Engineer: The target is the FDX-ACB domain of the phenylalanine--tRNA ligase beta subunit from Oceanobacillus iheyensis: PRYPSVSRDIAFILDTEVFSGEVQQYIQEIGAPLVKEVSIFDVYQGEHLEDGKKSVAYRLMYQDPAKTLQDDEVESSYQQIVEAVNKKFGSYVR

The starting design is a 70-residue minibinder: GLSARERRKWRAFPEFLLQIGRNEGPDVARQVGQGKKESEAFRRLQRKDPELAREMLAAFERVEAELARQ

Here is the predicted structure of the unmutated complex.
């Protein structure tokens, strides 16, 4: 039987020339195997952002086939992903 | 109901999706459109202005058709 999934949302501020799908794939790579799915659910540009920036919101679905995930495991993975994406793409989280 | 400003934002969203399709590709645009349809904001639209919500669903279908041509 499958164990419950856990979802986390994260929005990165990216340069507009960075492809949102490329970041999506990188998140999937870094988050495997705990992150089973990454989707883009919002893109925002305009007022309250610097010119040349966009905000892209990703939803990460966490699941482990062998157990119910603990919050600290998910949090640790989340922080690793934030750090890796920011380093690779020059992004930040507001 | 919704304010005039809120209605204008909704009616502008389909063209924004097409812009995302042109700039980032149709798959990203499809994901954003699906996210909007599943959002609390859309559920609020359905409650407050069901006619506009139906208009938006029809517009999302037209956007999907246009994206498929890319």
């Amino acid at each position: 039987p499958r164990y419950p999934s856990v979802s986390r949302d994260i929005a990165f501020i990216l340069d507009t020339e960075v492809f949102s799908g490329e970041v999506q794939q990188y998140i999937q790579e870094i988050g495997a195997p705990l992150v089973k799915e990454v989707s883009i659910f919002d893109v925002y540009q305009g007022e309250h952002l610097e010119d040349g920036k966009k905000s892209v919101a990703y939803r990460l679905m966490y699941q482990d086939p062998a157990k119910t995930l603990q919050d600290d495991e998910v949090e640790s993975s989340y922080q690793q992903i934030v750090e890796a994406v920011n380093k690779k793409f020059g992004s930040y989280v507001r | 109901g919704l304010s005039a400003r809120e209605r204008r934002k909704w009616r502008a969203f389909p063209e924004f999706l097409l812009q995302i399709g042109r700039n980032e590709g149709p798959d990203v645009a499809r994901q954003v459109g699906q996210g909007k349809k599943e959002s609390e904001a859309f559920r609020r639209l359905q409650r407050k202005d069901p006619e506009l919500a139906r208009e938006m669903l029809a517009a999302f279908e037209r956007v999907e058709a246009e994206l498929a041509r890319q």

How does it sit?

Analyst: Every structure and outcome here is a computed prediction, not a measurement. The binder's first two helices meet a target strand and the helix beside it. On binder helix 1, F16 and I20 rest against target V43, while E24 hydrogen-bonds to the side chain and backbone of target S20 and forms a salt bridge with target K54. On helix 2, V28 touches target I40 and V32 touches target D42. Binder Q31 lies against target I40, hydrogen-bonding to its backbone and to target Q24.

Engineer: Binder M56, in helix 4, makes no lasting contact with the target. Is the M56L mutant a poorer binder than the starting design?

Analyst: No, it is predicted to be slightly better, and it becomes the running best. L56 also stays off the target, so the contacts don't explain the gain.

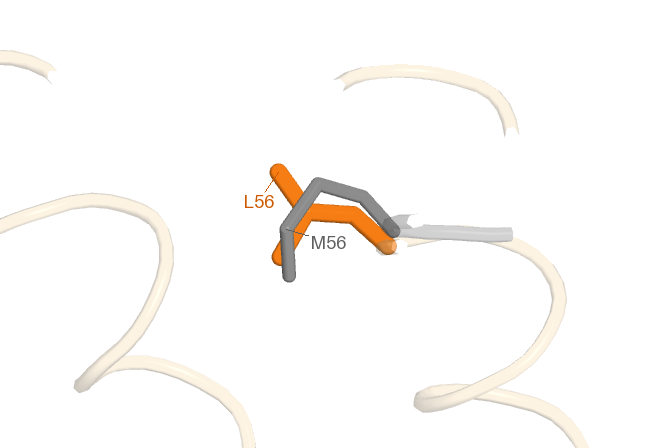
M56L, with the old side chain gray and the new one orange; target residues, blue in close-ups, are too distant to appear. Dashes in these pictures mark polar contacts in a single prediction; the text goes by what most predictions agree on, which may be fewer bonds.

Engineer: I only have budget for mutants that improve binding. Does K9R qualify? K9 sits in helix 1 without a regular target partner.

Analyst: It doesn't; predicted binding goes down slightly. R9 forms a salt bridge with target E47, but such pairs often barely repay the cost of shedding water, which may be the case here.

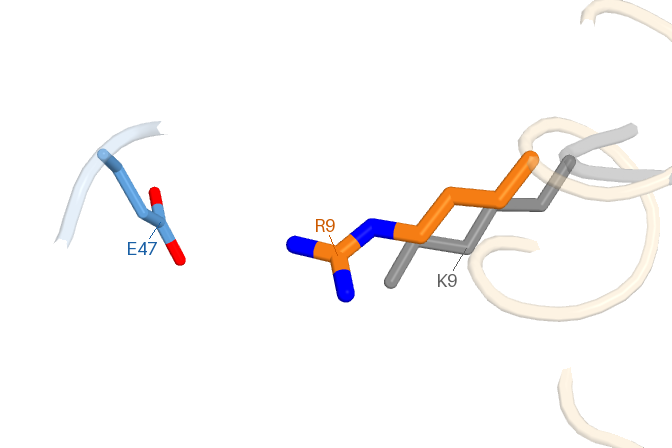
K9R, shown with target E47.

Engineer: Characterise the effect of K9F, E24D, Q31F and V32L together. K9 is free, E24 holds target S20 and K54, Q31 holds target Q24 and I40, and V32 now touches target D42 and V43.

Analyst: Very unfavourable: predicted binding suffers badly, and the binder has no reliable placement. Shortening E24 and removing the Q31 amide could both break hydrogen bonds, but no single substitution can be blamed.

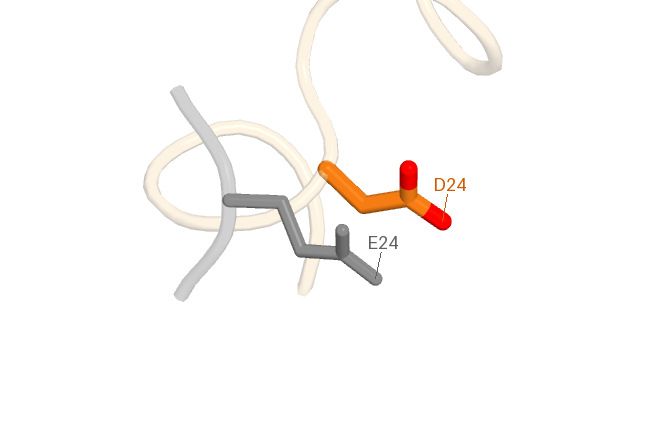
E24D, with the earlier binder overlaid on the new pose and no target residue near enough to draw.

Engineer: N23, in helix 1, only grazes target F19. Can I order N23R without worrying about losing binding?

Analyst: Yes, binding is expected to hold steady. R23 hydrogen-bonds to target Q45, perhaps gaining only what it costs to pin down a flexible side chain. The running best keeps N23.

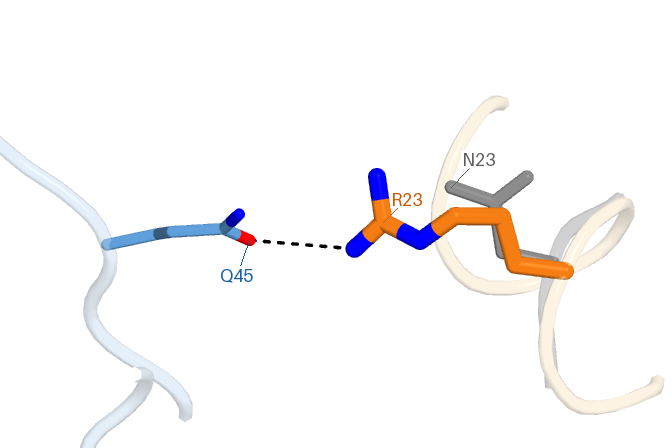
N23R, shown with target Q45.

Engineer: Suppose the running best acquires E24S, Q31T, V32I and K36Y. That changes the residues bonded to target S20, K54, Q24 and I40, the valine against target D42 and V43, and a helix 2 lysine that brushes target F41 and D42. Which direction would binding move?

Analyst: Far downward, by prediction, with no dependable bound arrangement. Serine and threonine may be too short to reach the old partners, though the four effects can't be separated.

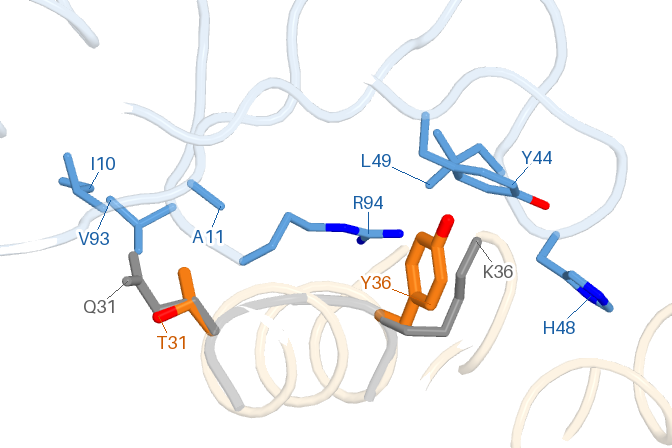
Q31T and K36Y, with the earlier binder overlaid on the new pose, near target residues including Y44, H48 and R94.

Engineer: Take Q31V alone, replacing the helix 2 glutamine that bonds to target Q24 and the I40 backbone. Is binding gained or reduced?

Analyst: Greatly reduced in the prediction, and the binder's position becomes uncertain. A strand's exposed backbone needs polar partners, and valine's side chain offers none. Probably the glutamine amide fixes the binder against the target's strand and helix at once.

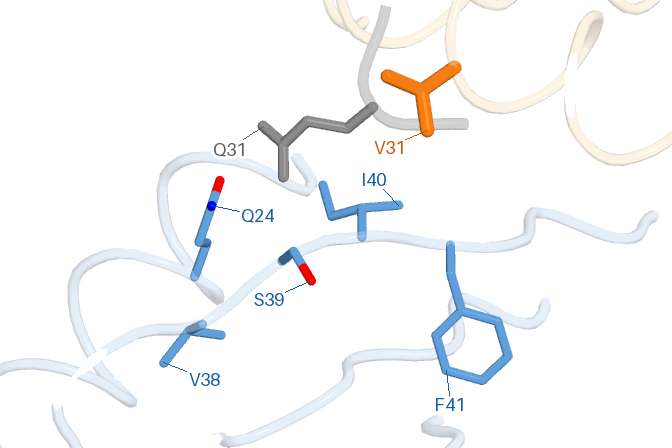
Q31V, shown with target Q24 and V38 through F41.

Engineer: Is the mutant with E24N, V28R, Q31T and V32E a poorer binder than the running best? It replaces both hydrogen-bonding residues and the valines against target I40, D42 and V43.

Analyst: Yes, it is predicted to be far poorer, and no trustworthy pose emerges. Besides disturbing the hydrogen bonds, it would put a charge by hydrophobic target I40 and an acid by acidic target D42. Any of these might contribute.

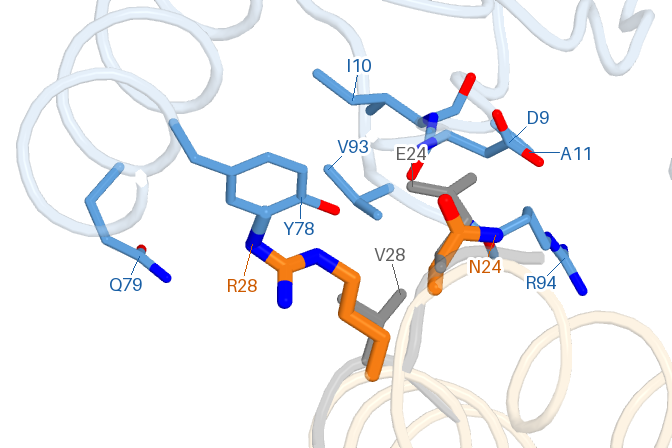
E24N and V28R, with the earlier binder overlaid on the new pose, near target residues including D9, Y78 and R94.

Engineer: F16, in helix 1, leans on target V43. If I pay only for improvements, does F16A qualify?

Analyst: It doesn't; computed binding is flat, so F16 stays. A16 loses hold of the target, while binder V32 picks up target F41. Either the ring contributes little or that new contact compensates.

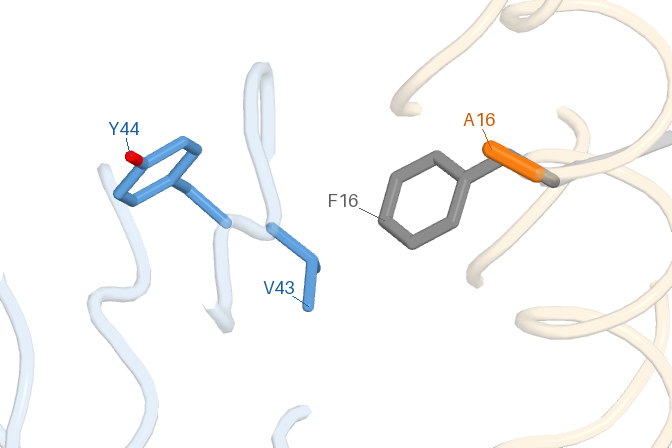
F16A, shown with target V43 and Y44.

Engineer: How would you characterise F16K, D27N, R44Y and E51A together? F16 touches target V43; the others, in helices 2, 3 and 4 respectively, have no stable target partners.

Analyst: Favourable: modelled binding improves, and all four enter the running best. K16 forms a salt bridge with target D42 and hydrogen-bonds to the V43 backbone, while binder V32 gains target I40 and F41. The other three new residues remain unengaged. Lysine plausibly helps by satisfying polar groups that phenylalanine cannot, but this mutant doesn't isolate it.

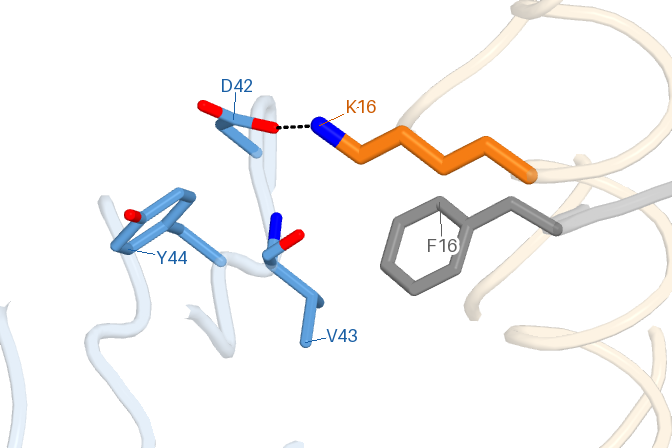
F16K, shown with target D42, V43 and Y44.

Engineer: Q31 still links target Q24 and I40. Can I order Q31W without risking binding?

Analyst: No, binding is expected to drop sharply, and the binder can't be placed with confidence. A bulky, rigid indole probably cannot reproduce the bonds of a slim amide that both donates and accepts.

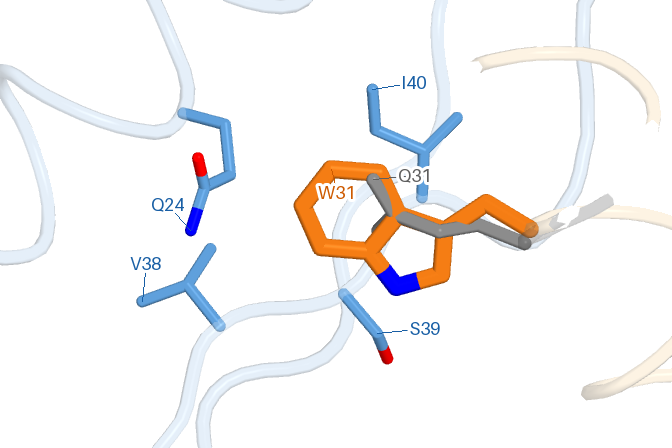
Q31W, shown with target Q24, V38, S39 and I40.

Engineer: G35, in helix 2, has no consistent contact with the target. If the running best acquires G35Q, which way would binding move?

Analyst: Upward, the prediction says, and G35Q is carried forward. Q35 lies against target F41 and hydrogen-bonds to target R59. A side chain here seems to extend the interface onto surface that glycine leaves unused.

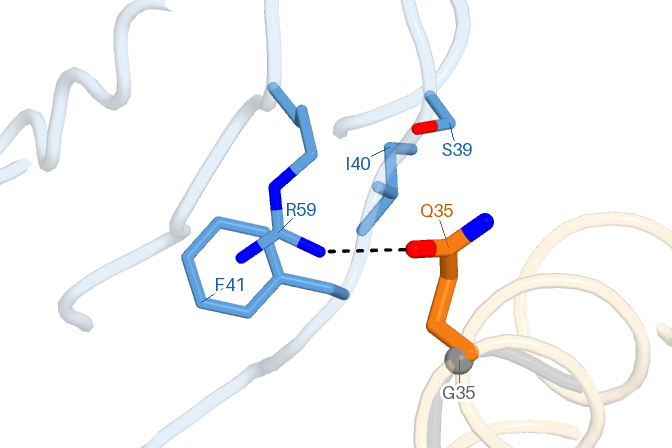
G35Q, shown with target S39, I40, F41 and R59.

Engineer: Is binding gained or reduced with K16L, G33M, Q35G and A51E? K16 holds target D42 and V43, Q35 holds target F41 and R59, and G33 and A51 are off the interface.

Analyst: Heavily reduced, as modelled. None of the new residues keeps a grip on the target. Binder I20 also loses target V43, and V32 loses target I40 and F41. Removing K16 and Q35 together may loosen the packing between them, though the other substitutions could contribute.

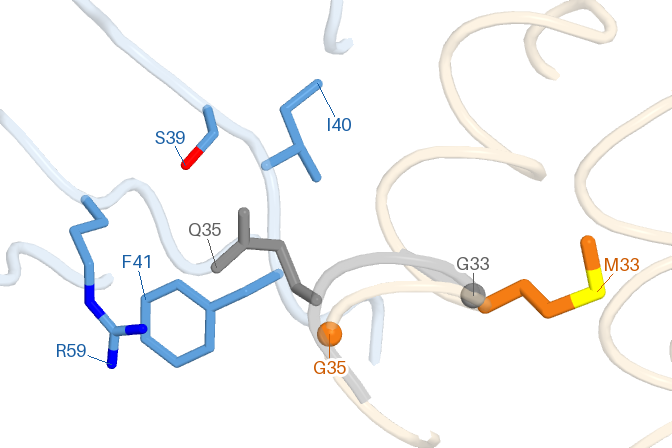
Q35G and G33M, shown with target S39, I40, F41 and R59.

Engineer: K16R and Q35A change those same two contact residues, while Q46R in helix 3 and L56I in helix 4 change unengaged ones. Is a mutant with all four poorer than the running best?

Analyst: No, it is predicted to be about equivalent, and it isn't adopted. R16 keeps the bonds to target D42 and V43. A35 still touches target F41 but lacks the R59 bond, and binder V32 loses target I40. Covering F41 may be much of what position 35 offers, although opposing effects could be cancelling.

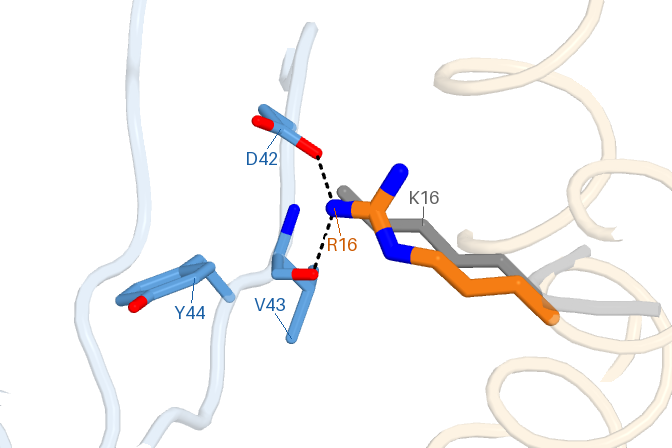
K16R, shown with target D42, V43 and Y44.

Engineer: V28, in helix 2, sits against target I40. Does V28N earn a place in my improvements-only budget?

Analyst: It doesn't; predicted binding is level, so V28 stays. The binder takes a different pose, with N28 against target F19 in a loop. That shift means asparagine isn't shown to suit valine's original spot.

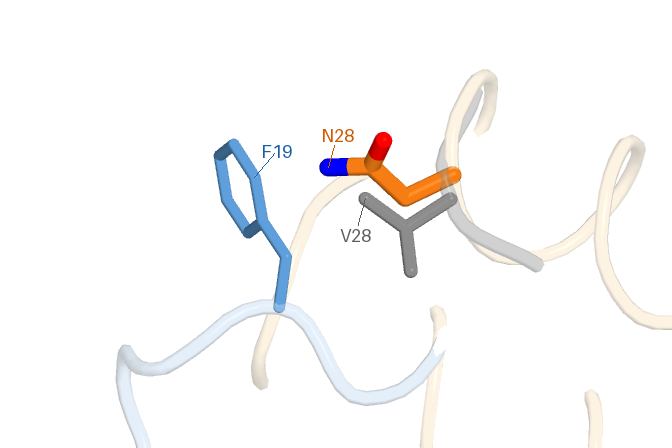
V28N and target F19, with the earlier binder overlaid on the new pose.

Engineer: Characterise E24Y. This helix 1 glutamate rests on target S20, bonds to its side chain and backbone, and pairs with target K54.

Analyst: Strongly unfavourable: computed binding suffers, and the pose is left unresolved. Tyrosine lacks the charge and is probably too bulky for a spot suited to a carboxylate.

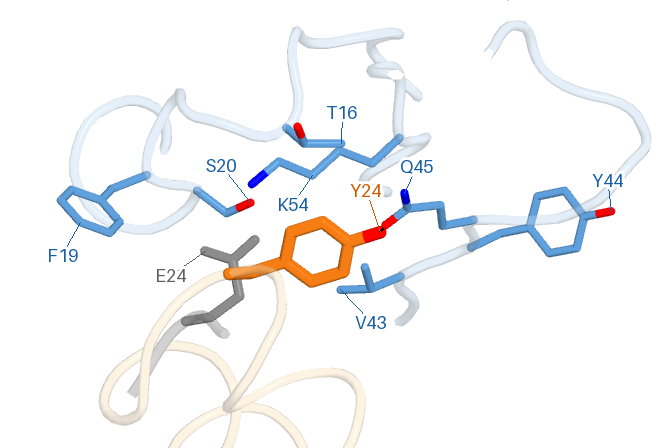
E24Y, shown with target residues including F19, S20 and K54.

Engineer: K16 bonds to target D42 and the V43 backbone. Can I safely order K16R by itself?

Analyst: No, binding is predicted to drop. Arginine makes the same bonds, so the contacts don't explain the loss. It does suggest that the other substitutions in the earlier K16R mutant offset a cost.

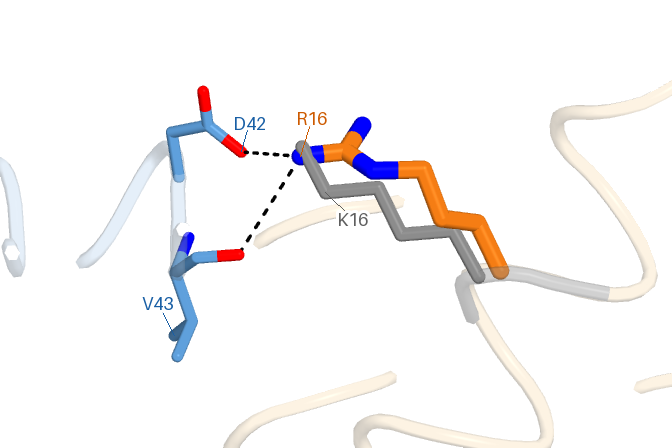
K16R, shown with target D42 and V43.

Engineer: Imagine E24N in the running best, replacing the glutamate that holds target S20 and K54. Where would binding go?

Analyst: Steeply downward, according to the prediction. N24 hydrogen-bonds to target K54, but the salt bridge and the S20 contacts are gone. A new bond from binder N23 to target Q45 doesn't make up for them. The site appears to need glutamate's reach, its charge, or both.

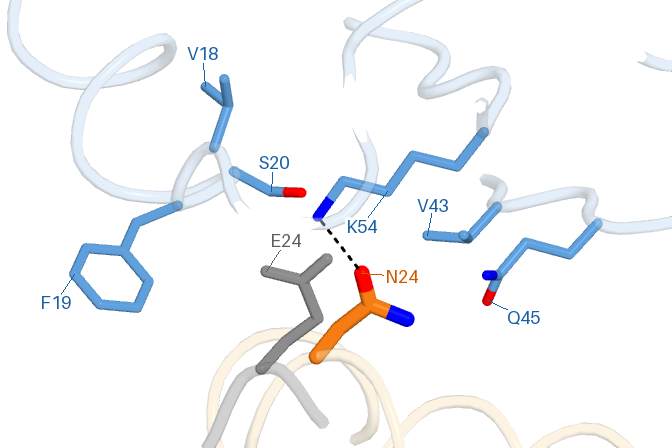
E24N, shown with target residues including S20, Q45 and K54.

Engineer: Which design is best overall?

Analyst: The one carrying F16K, D27N, G35Q, R44Y, E51A and M56L: GLSARERRKWRAFPEKLLQIGRNEGPNVARQVGQQKKESEAFRYLQRKDPALARELLAAFERVEAELARQ

It is predicted to bind far better than the start, with a confidently modelled interface.

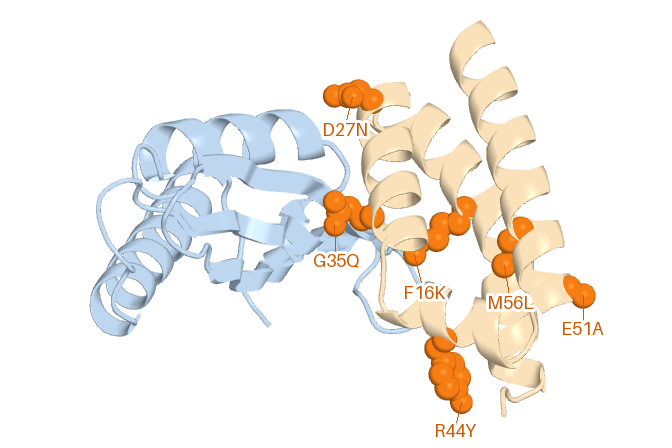
The final complex, with the target pale blue, the binder pale orange and side chains that differ from the start as orange spheres.

Engineer: So what does this target want from a binder?

Analyst: The predictions favour two polar anchors: glutamate at binder position 24 for target S20 and K54, and glutamine at 31 for target Q24 and the I40 backbone. Every mutant that changes either fares far worse. Around them, binder I20, V28 and V32 lay modest hydrophobic side chains along the target strand from I40 to V43, though 28 tolerates asparagine in another pose.

They also favour lysine over arginine at binder position 16, facing target D42, and a side chain at 35 that covers target F41, with glutamine reaching R59 too. They argue against shorter or aromatic residues at the anchors, and against stripping the contacts at 16 and 35 together. Extra bonds to target Q45 or E47 bring no predicted gain.